# Changes to a nanobody against a PadR family regulator

The target is a PadR family transcriptional regulator from Corynebacterium.

Target sequence: MGKRPPFDDGSVPDVALAILLSLGEPRHGYSIMQYLQENTEGALTLGPASAYTTLKKLNEAGFIEEVESDSRRRLYRITESGAVVAERNVTKRRQFIAWAEQLLQEVQQ

Starting nanobody, numbered sequentially along the chain: QVQLQESGGGLVQAGGSLRLSCAASGTTSGIVVTGWYRQAPGKERELVAGIASDGDTVYADSVKGRFTISRDNAKNTVYLQMNSLKPEDTAVYYCAVDRKLPSPYGQIKTYWGQGTQVTVSS

A model of the two together, with the target as the first chain:
């Protein structure tokens, strides 16, 4: 029996989404970790084990791919389906925030 | 706090095997990944293998097919079985866990063991 693809319902957790969003240009794994630490003001900090296990899941899902390189380091880039799934996940979160903010005002009365 | 206790290092001849153990104690809830890392003199620390809480694994290319990471949840222990050892595998091996903190943002913190020496003689 084969494994189910990761993220098969189209939802990705924040770490996976953040990795996808870090790939506006191809990056090595360590560059992804540094980028996320800098651009989230430390709110999202990844060690290499978490980063590479998540990269493996994203690759198995078809949302990223390894780029052929003469370097000994693996370079990753986002795929078309990865870009679509990232956009959907950001949109879902934005929609949630829009109505949540409206309701929060009522809680704060 | 998570406390990590590594064991199983030592001296072995090329072609031999060692099994490293990393026992976790203290606050072990929220561990999402456990990894084995190694650092040879004059080199940067590198990930050797990792195992996620769902059982998924990753390996460095240099150890694929020779090393196996596994977990015994009853003992809160992660193992690294190292077969077909080469002199290039000589390093201090560190266990580390990534733990998701109880916070609104789900921040991840890495906790490190003290390291165990593995020396592979030719």
């Amino acid at each position: 029996m084969g494994k189910r693809p990761p993220f098969d319902d189209g939802s990705v957790p924040d770490v996976a989404l953040a990795i996808l969003l870090s790939l506006g240009e191809p990056r090595h794994g360590y560059s992804i970790m540094q980028y996320l630490q800098e651009n989230t003001e430390g709110a999202l900090t990844l060690g290499p084990a978490s980063a590479y296990t998540t990269l493996k899941k994203l690759n198995e899902a078809g949302f990223i791919e390894e780029v052929e390189s003469d370097s000994r380091r693996r370079l990753y880039r986002i795929t078309e389906s990865g870009a679509v799934v990232a956009e959907r996940n950001v949109t879902k979160r934005r929609q949630f925030i829009a109505w949540a903010e409206q309701l929060l005002q009522e809680v704060q009365q | 706090q998570v406390q990590l206790q590594e064991s199983g290092g030592g001296l072995v001849q090329a072609g031999g095997s060692l099994r490293l153990s990393c026992a976790a104690s203290g606050t072990t809830s929220g561990i999402v990944v456990t990894g084995w890392y190694r650092q040879a003199p004059g080199k940067e620390r590198e990930l050797v293998a990792g195992i996620a809480s769902d059982g998924d694994t990753v390996y460095a290319d240099s150890v694929k097919g020779r090393f196996t990471i596994s977990r015994d949840n009853a003992k809160n222990t992660v193992y690294l079985q190292m077969n077909s050892l080469k002199p290039e595998d000589t390093a201090v091996y560190y266990c580390a866990v990534d733990r998701k903190l109880p916070s609104p943002y789900g921040q991840i913190k890495t906790y490190w063991g003290q390291g165990t020496q593995v020396t592979v003689s030719s």

Every structure and binding outcome here comes from computation, not from experiment.

## V to A at position 33

The binder's V33, in CDR1, rests against target A49 and S50. With A in its place, the binder may well bind the target more avidly.

A33 keeps both contacts, while binder A52 now meets target T53 and binder D98 settles against target G47 and S50. The smaller side chain probably lets its neighbours approach the target helix. This mutant becomes the parent sequence.

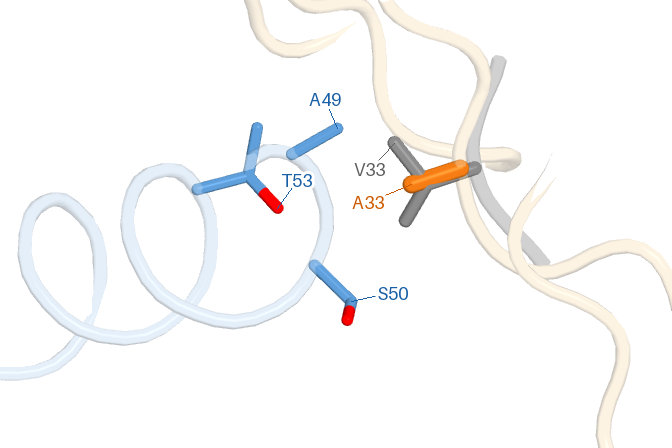
V to A at position 33, with the old side chain gray, the new one orange, and target A49, S50 and T53 blue. Throughout, dashed lines are the polar contacts of just the one model drawn; the description keeps to bonds found in a majority of the models.

## T to W at position 57

In CDR2, T57 hydrogen-bonds through its backbone to target K56. After the change to W, the predicted affinity is lower.

W57 keeps that bond and adds no contact for all its bulk. The contacts do not explain the loss, and T57 stays.

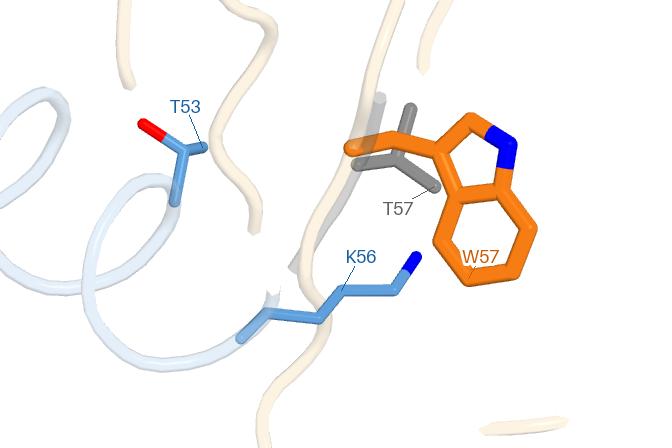
T to W at position 57, beside target T53 and K56.

## T to S at position 34

T34 in CDR1 only grazes target A49. The modelled interaction between the target and the S34 mutant suffers badly.

No reliable bound arrangement emerges, so there are no new contacts to read. The methyl group of T may support the nanobody's own structure beneath the interface. The change is dropped.

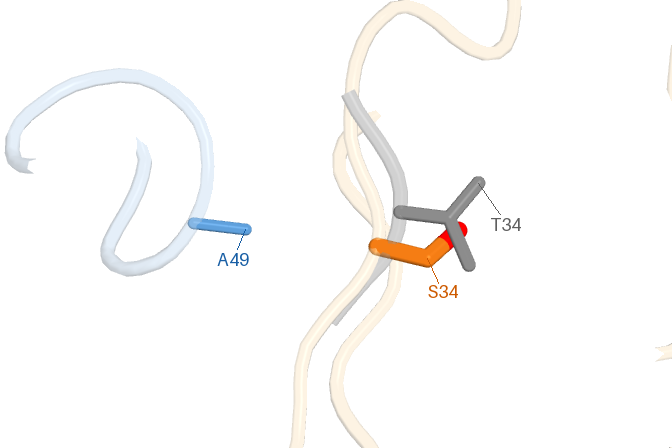
T to S at position 34, near target A49.

## D to S at position 98

D98 in CDR3 lies against target G47 and S50, hydrogen-bonding to both the backbone and side chain of S50. For this binder, S at this position is predicted to hinder binding severely.

The mutant cannot be placed on the target with confidence. A short, neutral hydroxyl is probably a poor substitute for a carboxylate that accepts several hydrogen bonds. The parent sequence stands.

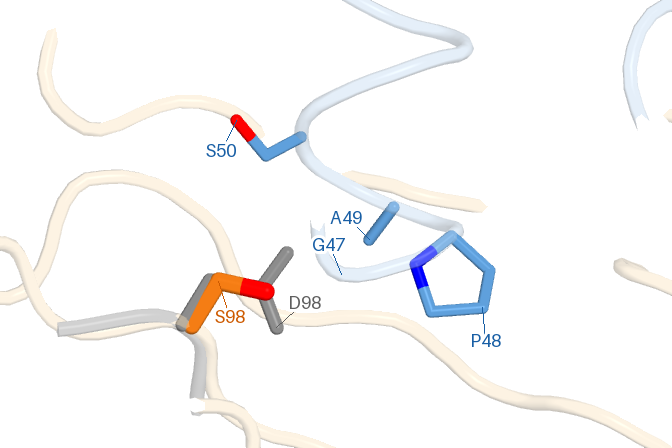
D to S at position 98, with target G47 through S50.

## I to T at position 108

I108 in CDR3 touches target L46, and its backbone hydrogen-bonds to target T45. With T here, the binder is expected to bind less avidly.

T108 bonds to the backbone of target T45 and G47 but leaves L46. The position may prefer a nonpolar side chain, with the new bonds failing to repay the cost of stripping water from a hydroxyl. I108 is retained.

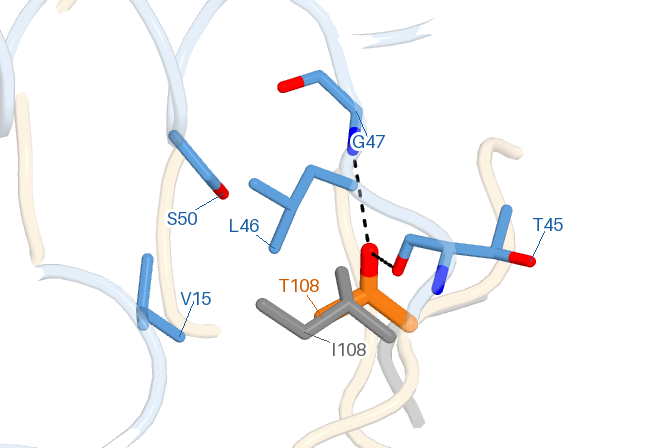
I to T at position 108, among target T45, L46 and G47.

## G to A at position 35

G35 in CDR1 makes only marginal contact with target A49. After the change to A, the computed affinity is about the same.

The added methyl meets A49, and binder D98 gains packing and a hydrogen bond there. However, binder L47 loses A49, and binder Y37 moves its hydrogen bond from the backbone of A49 to that of target P48. Gains and losses seem to cancel, and G35 stays.

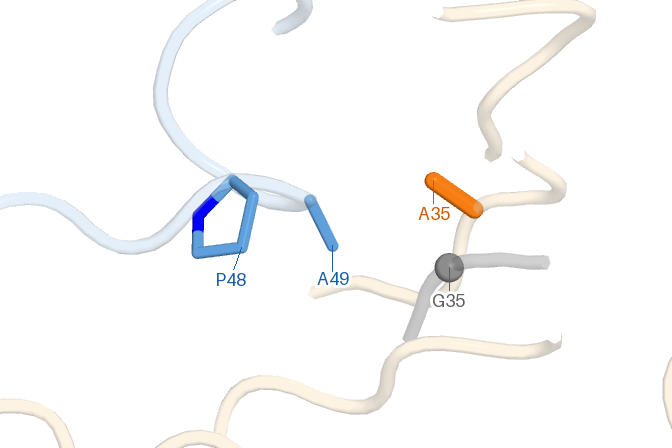
G to A at position 35, facing target P48 and A49.

## D to Y at position 56 and Y to L at position 105

D56 in CDR2 lies against target K56 and forms salt bridges with K56 and K57, but sits near the negative charge of target E60. Y105 in CDR3 touches target A43. The predicted interaction between the target and this double mutant benefits.

Y56 spreads across K56, K57 and E60 and hydrogen-bonds to E60, while L105 keeps the A43 contact. Broader packing and relief of charge repulsion plausibly outweigh the lost salt bridges, though neither change is tested alone. Both enter the parent sequence.

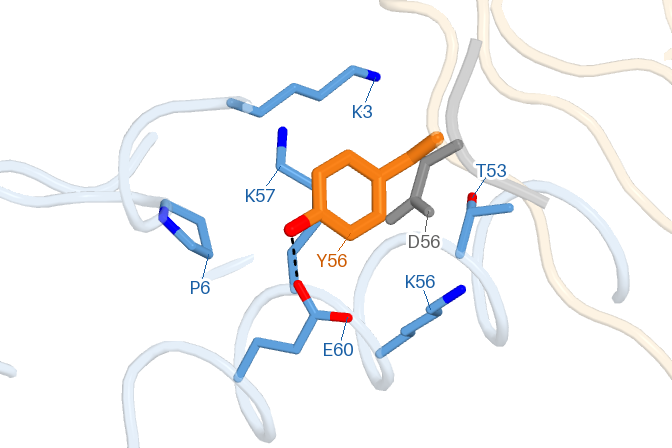
D to Y at position 56, with target T53, K56, K57 and E60.

## Q to V at position 107

Q107 in CDR3 contacts target A43 and hydrogen-bonds to the backbone of target G42. For this binder, V here is roughly binding-neutral in the prediction.

V107 holds on to A43 but gives up the hydrogen bond. A new bond between the backbones of binder G106 and target T45 may compensate. The parent sequence keeps Q107.

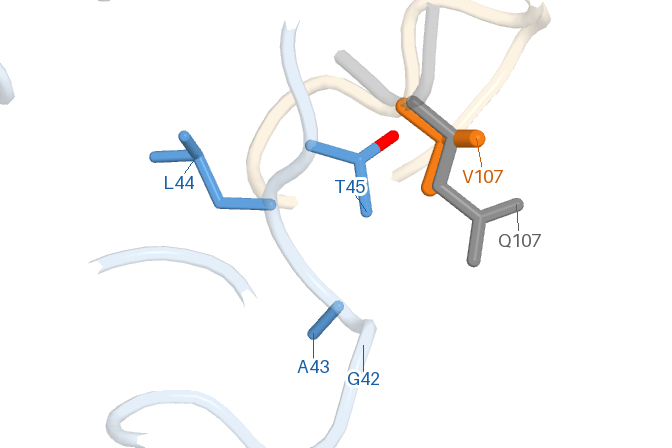
Q to V at position 107, along target G42 through T45.

## S to K at position 103

S103 in CDR3 just brushes target A43. With K in its place, the binder is expected to hold the target less tightly.

K103 finds no lasting partner on the target. So little contact is lost that the interface offers no clear explanation. The change is not kept.

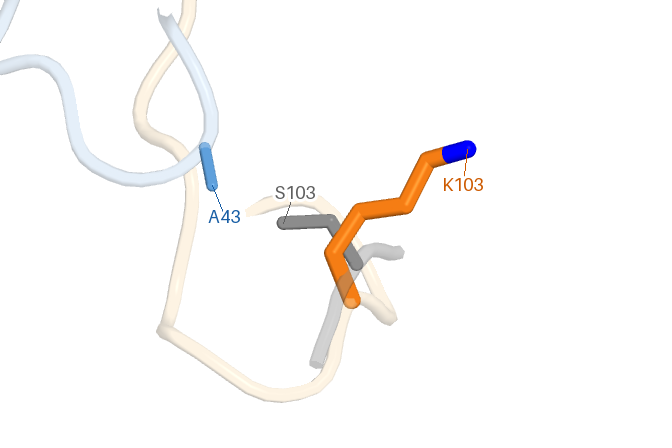
S to K at position 103, near target A43.

## Y to F at position 56 and G to R at position 106

Binder Y56 covers target K56, K57 and E60 and hydrogen-bonds to E60, while G106 in CDR3 skims target A43, L44 and T45. After these two changes, the predicted affinity is much lower.

F56 preserves the packing without the hydrogen bond. R106 contacts target D14 and L44, forms a salt bridge with D14, and pairs its backbone with those of A43 and T45, while binder I108 loses its own backbone pairing with T45. The missing hydroxyl, a CDR3 strained by the large R, or both could be responsible. Neither change carries forward.

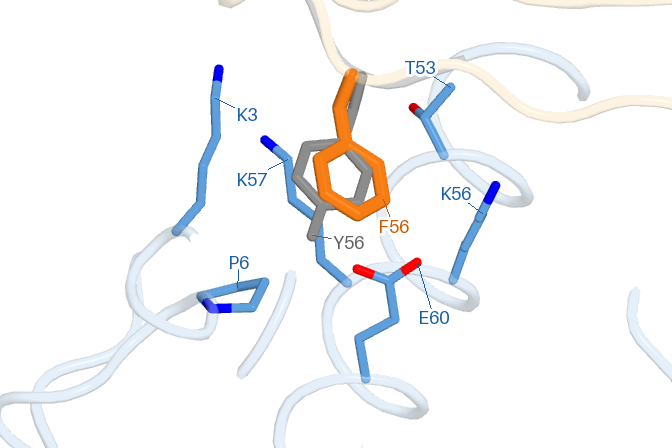
Y to F at position 56, beside target K56, K57 and E60.

## D to E at position 98

Binder D98 sits against target G47 and S50, with its hydrogen bonds directed at S50. The modelled interaction between the target and the E98 mutant benefits.

E98 lies against G47 and A49, keeps both bonds to S50 and adds one to the backbone of A49. The extra methylene probably brings the carboxylate closer to the start of the target helix, where free backbone NH groups welcome a negative charge.

Elsewhere, backbone pairing with target T45 passes from binder I108 to G106, I108 gains packing on T45, and binder Y37 loses its bond to A49. E98 joins the parent sequence.

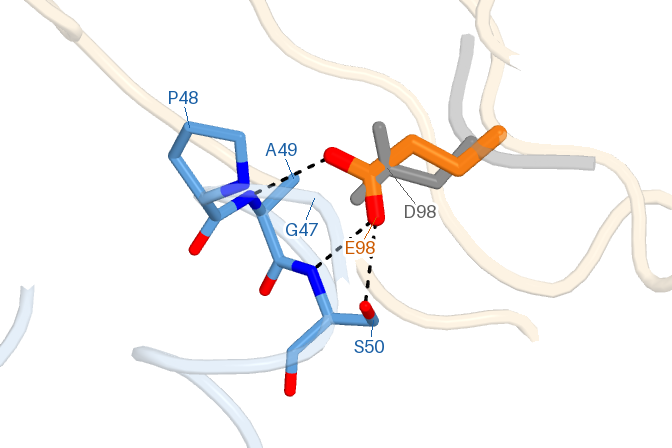
D to E at position 98, with target G47, P48, A49 and S50.

## G to N at position 35

Binder G35, which has no side chain, scarcely reaches target A49. For this binder, N here is predicted to hinder binding greatly.

The mutant yields no dependable bound structure. A likely reason is that the space beside A49 can take a methyl group but not a larger, polar amide. G35 remains.

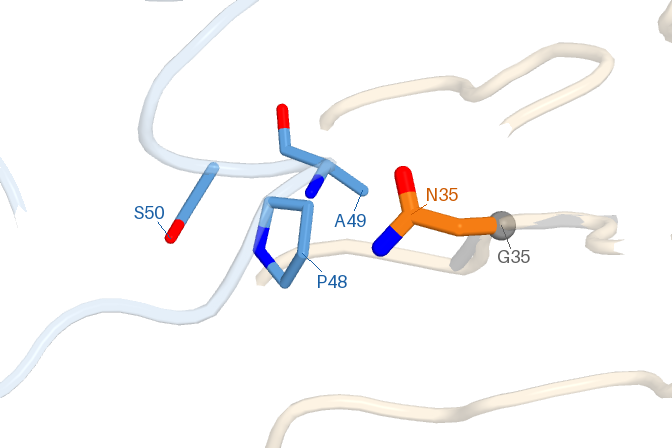
G to N at position 35, with the mutant overlaid on the parent's pose near target P48, A49 and S50.

## Y to R at position 56 and G to A at position 106

Binder Y56 now spans target T53, K56, K57 and E60, still hydrogen-bonded to E60, and binder G106 pairs with the backbone of target T45. With both changes, the binder may well bind the target less avidly.

R56 forms a salt bridge with E60, but packs only against K57, whose positive charge it shares. A106 keeps the backbone bond, although binder I108 no longer rests on T45. Repulsion and reduced packing could each contribute, and the two changes cannot be separated. Both are discarded.

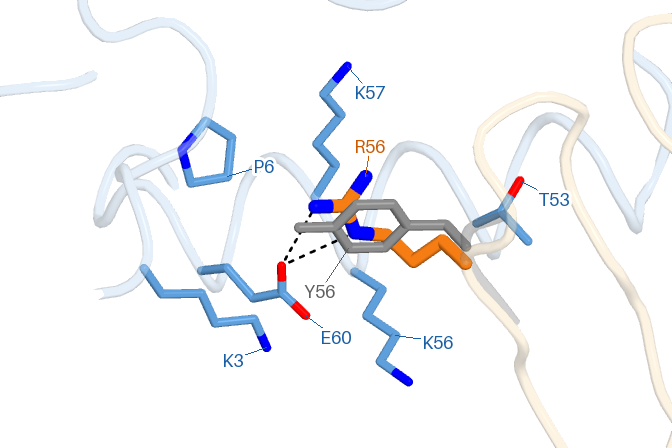
Y to R at position 56, with target T53, K56, K57 and E60.

## I to V at position 108

Binder I108 leans on target T45 and L46, and its backbone still makes a hydrogen bond to T45. After the change to V, the computed affinity is essentially unchanged.

V108 keeps the bond and loses both packing contacts. Since V is tolerated and the similarly sized T is not, nonpolar character may matter more than reach, although the two mutants have different parents. I108 stays.

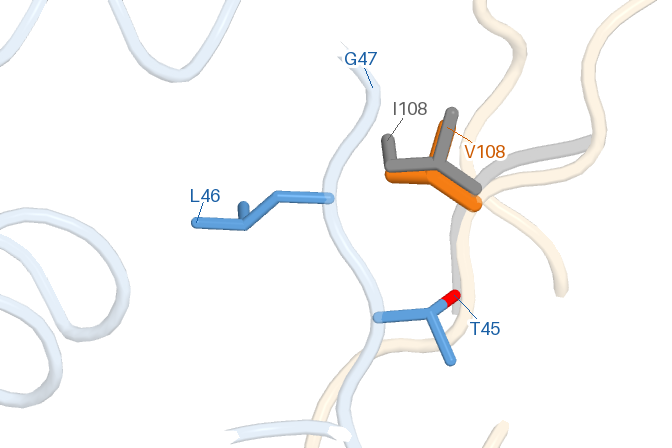
I to V at position 108, beside target T45, L46 and G47.

## G to P at position 35

Binder G35 again starts in faint contact with target A49. The predicted interaction between the target and the P35 mutant suffers.

P35 presses against A49, and binder L105 picks up target T40. Proline restricts the backbone and removes an NH group, which may cost more than these contacts return. The parent sequence is unchanged.

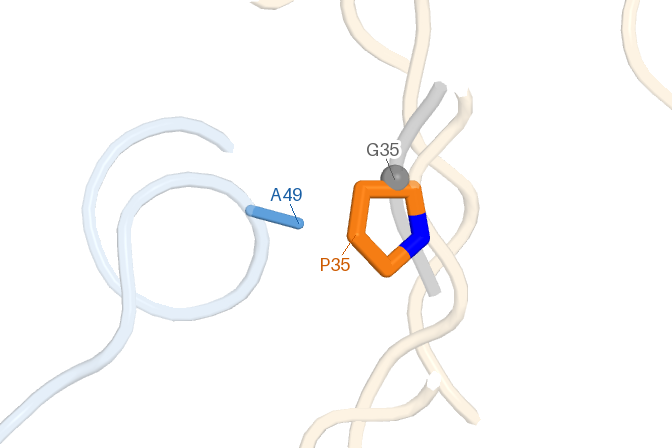
G to P at position 35, facing target A49.

## A to I at position 33 and Q to F at position 107

Binder A33 touches target A49 and S50, while binder Q107 touches target A43 and bonds to the backbone of G42. Together, the changes are predicted to hinder binding strongly.

I33 adds target T53 to its contacts, and F107 trades G42 and A43 for target T45. Binder Y37 and L47 regain target A49, and binder L105 reaches target T40. However, binder L47, A52 and T57 lose their links to target P48, T53 and K56, respectively.

Bulk at position 33 may push CDR2 off the helix, which would fit the earlier gain from V to A, but F107 could also be at fault. Neither change is kept.

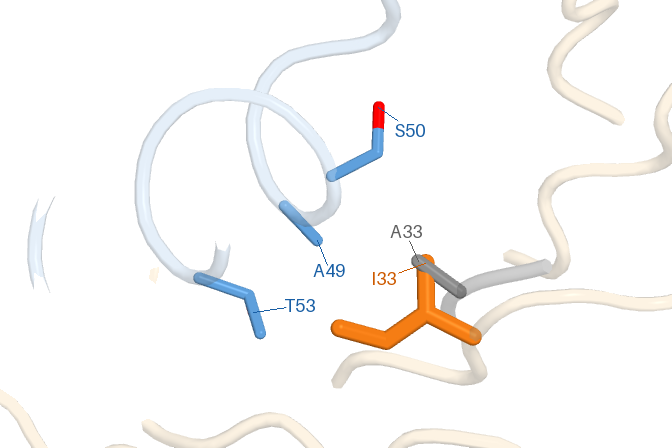
A to I at position 33, with target A49, S50 and T53.

## The resulting design and what the target wants

The best design carries V to A at position 33, D to Y at position 56, D to E at position 98 and Y to L at position 105. Its modelled interface is confident, and its predicted binding is far better than that of the starting nanobody.

Final sequence: QVQLQESGGGLVQAGGSLRLSCAASGTTSGIVATGWYRQAPGKERELVAGIASDGYTVYADSVKGRFTISRDNAKNTVYLQMNSLKPEDTAVYYCAVERKLPSPLGQIKTYWGQGTQVTVSS

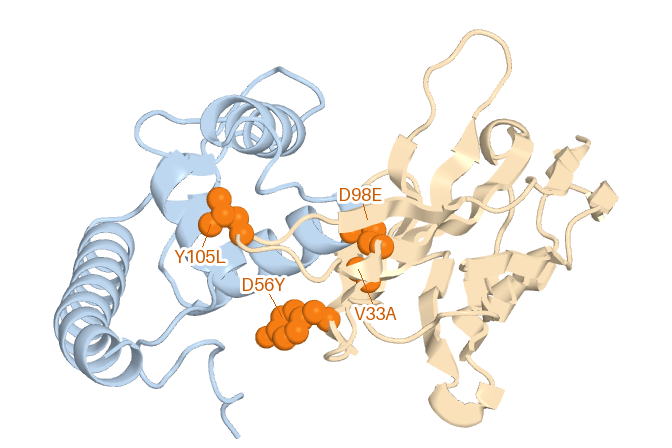
The final complex, with the target pale blue, the binder pale orange and the side chains that differ from the start as orange spheres.

Around target A49 and S50, the predictions favor an acid at binder position 98, with E ahead of D. They also favor small residues nearby, A at 33 and G or A at 35, with T retained at 34.

Further along the helix, at target K56, K57 and E60, they favor a ring with a hydrogen-bonding tip, Y at binder position 56, although every change there comes paired with another. Binder Y37, L47, A52 and V58 supply packing, and binder D54 and D61 form salt bridges with target K57 and R74, but these positions are untested.

Along the target loop from G42 to L46, the favored CDR3 has L105, G106, Q or V at 107, and nonpolar I or V at 108, with backbone hydrogen bonds to target T45.

The predictions argue against binder S at 34 or 98, N or P at 35, W at 57, K at 103 and T at 108, and against the pairs F56 with R106, R56 with A106, and I33 with F107. Several of these add contacts, so a good fit appears to matter more to this target than extra contact alone.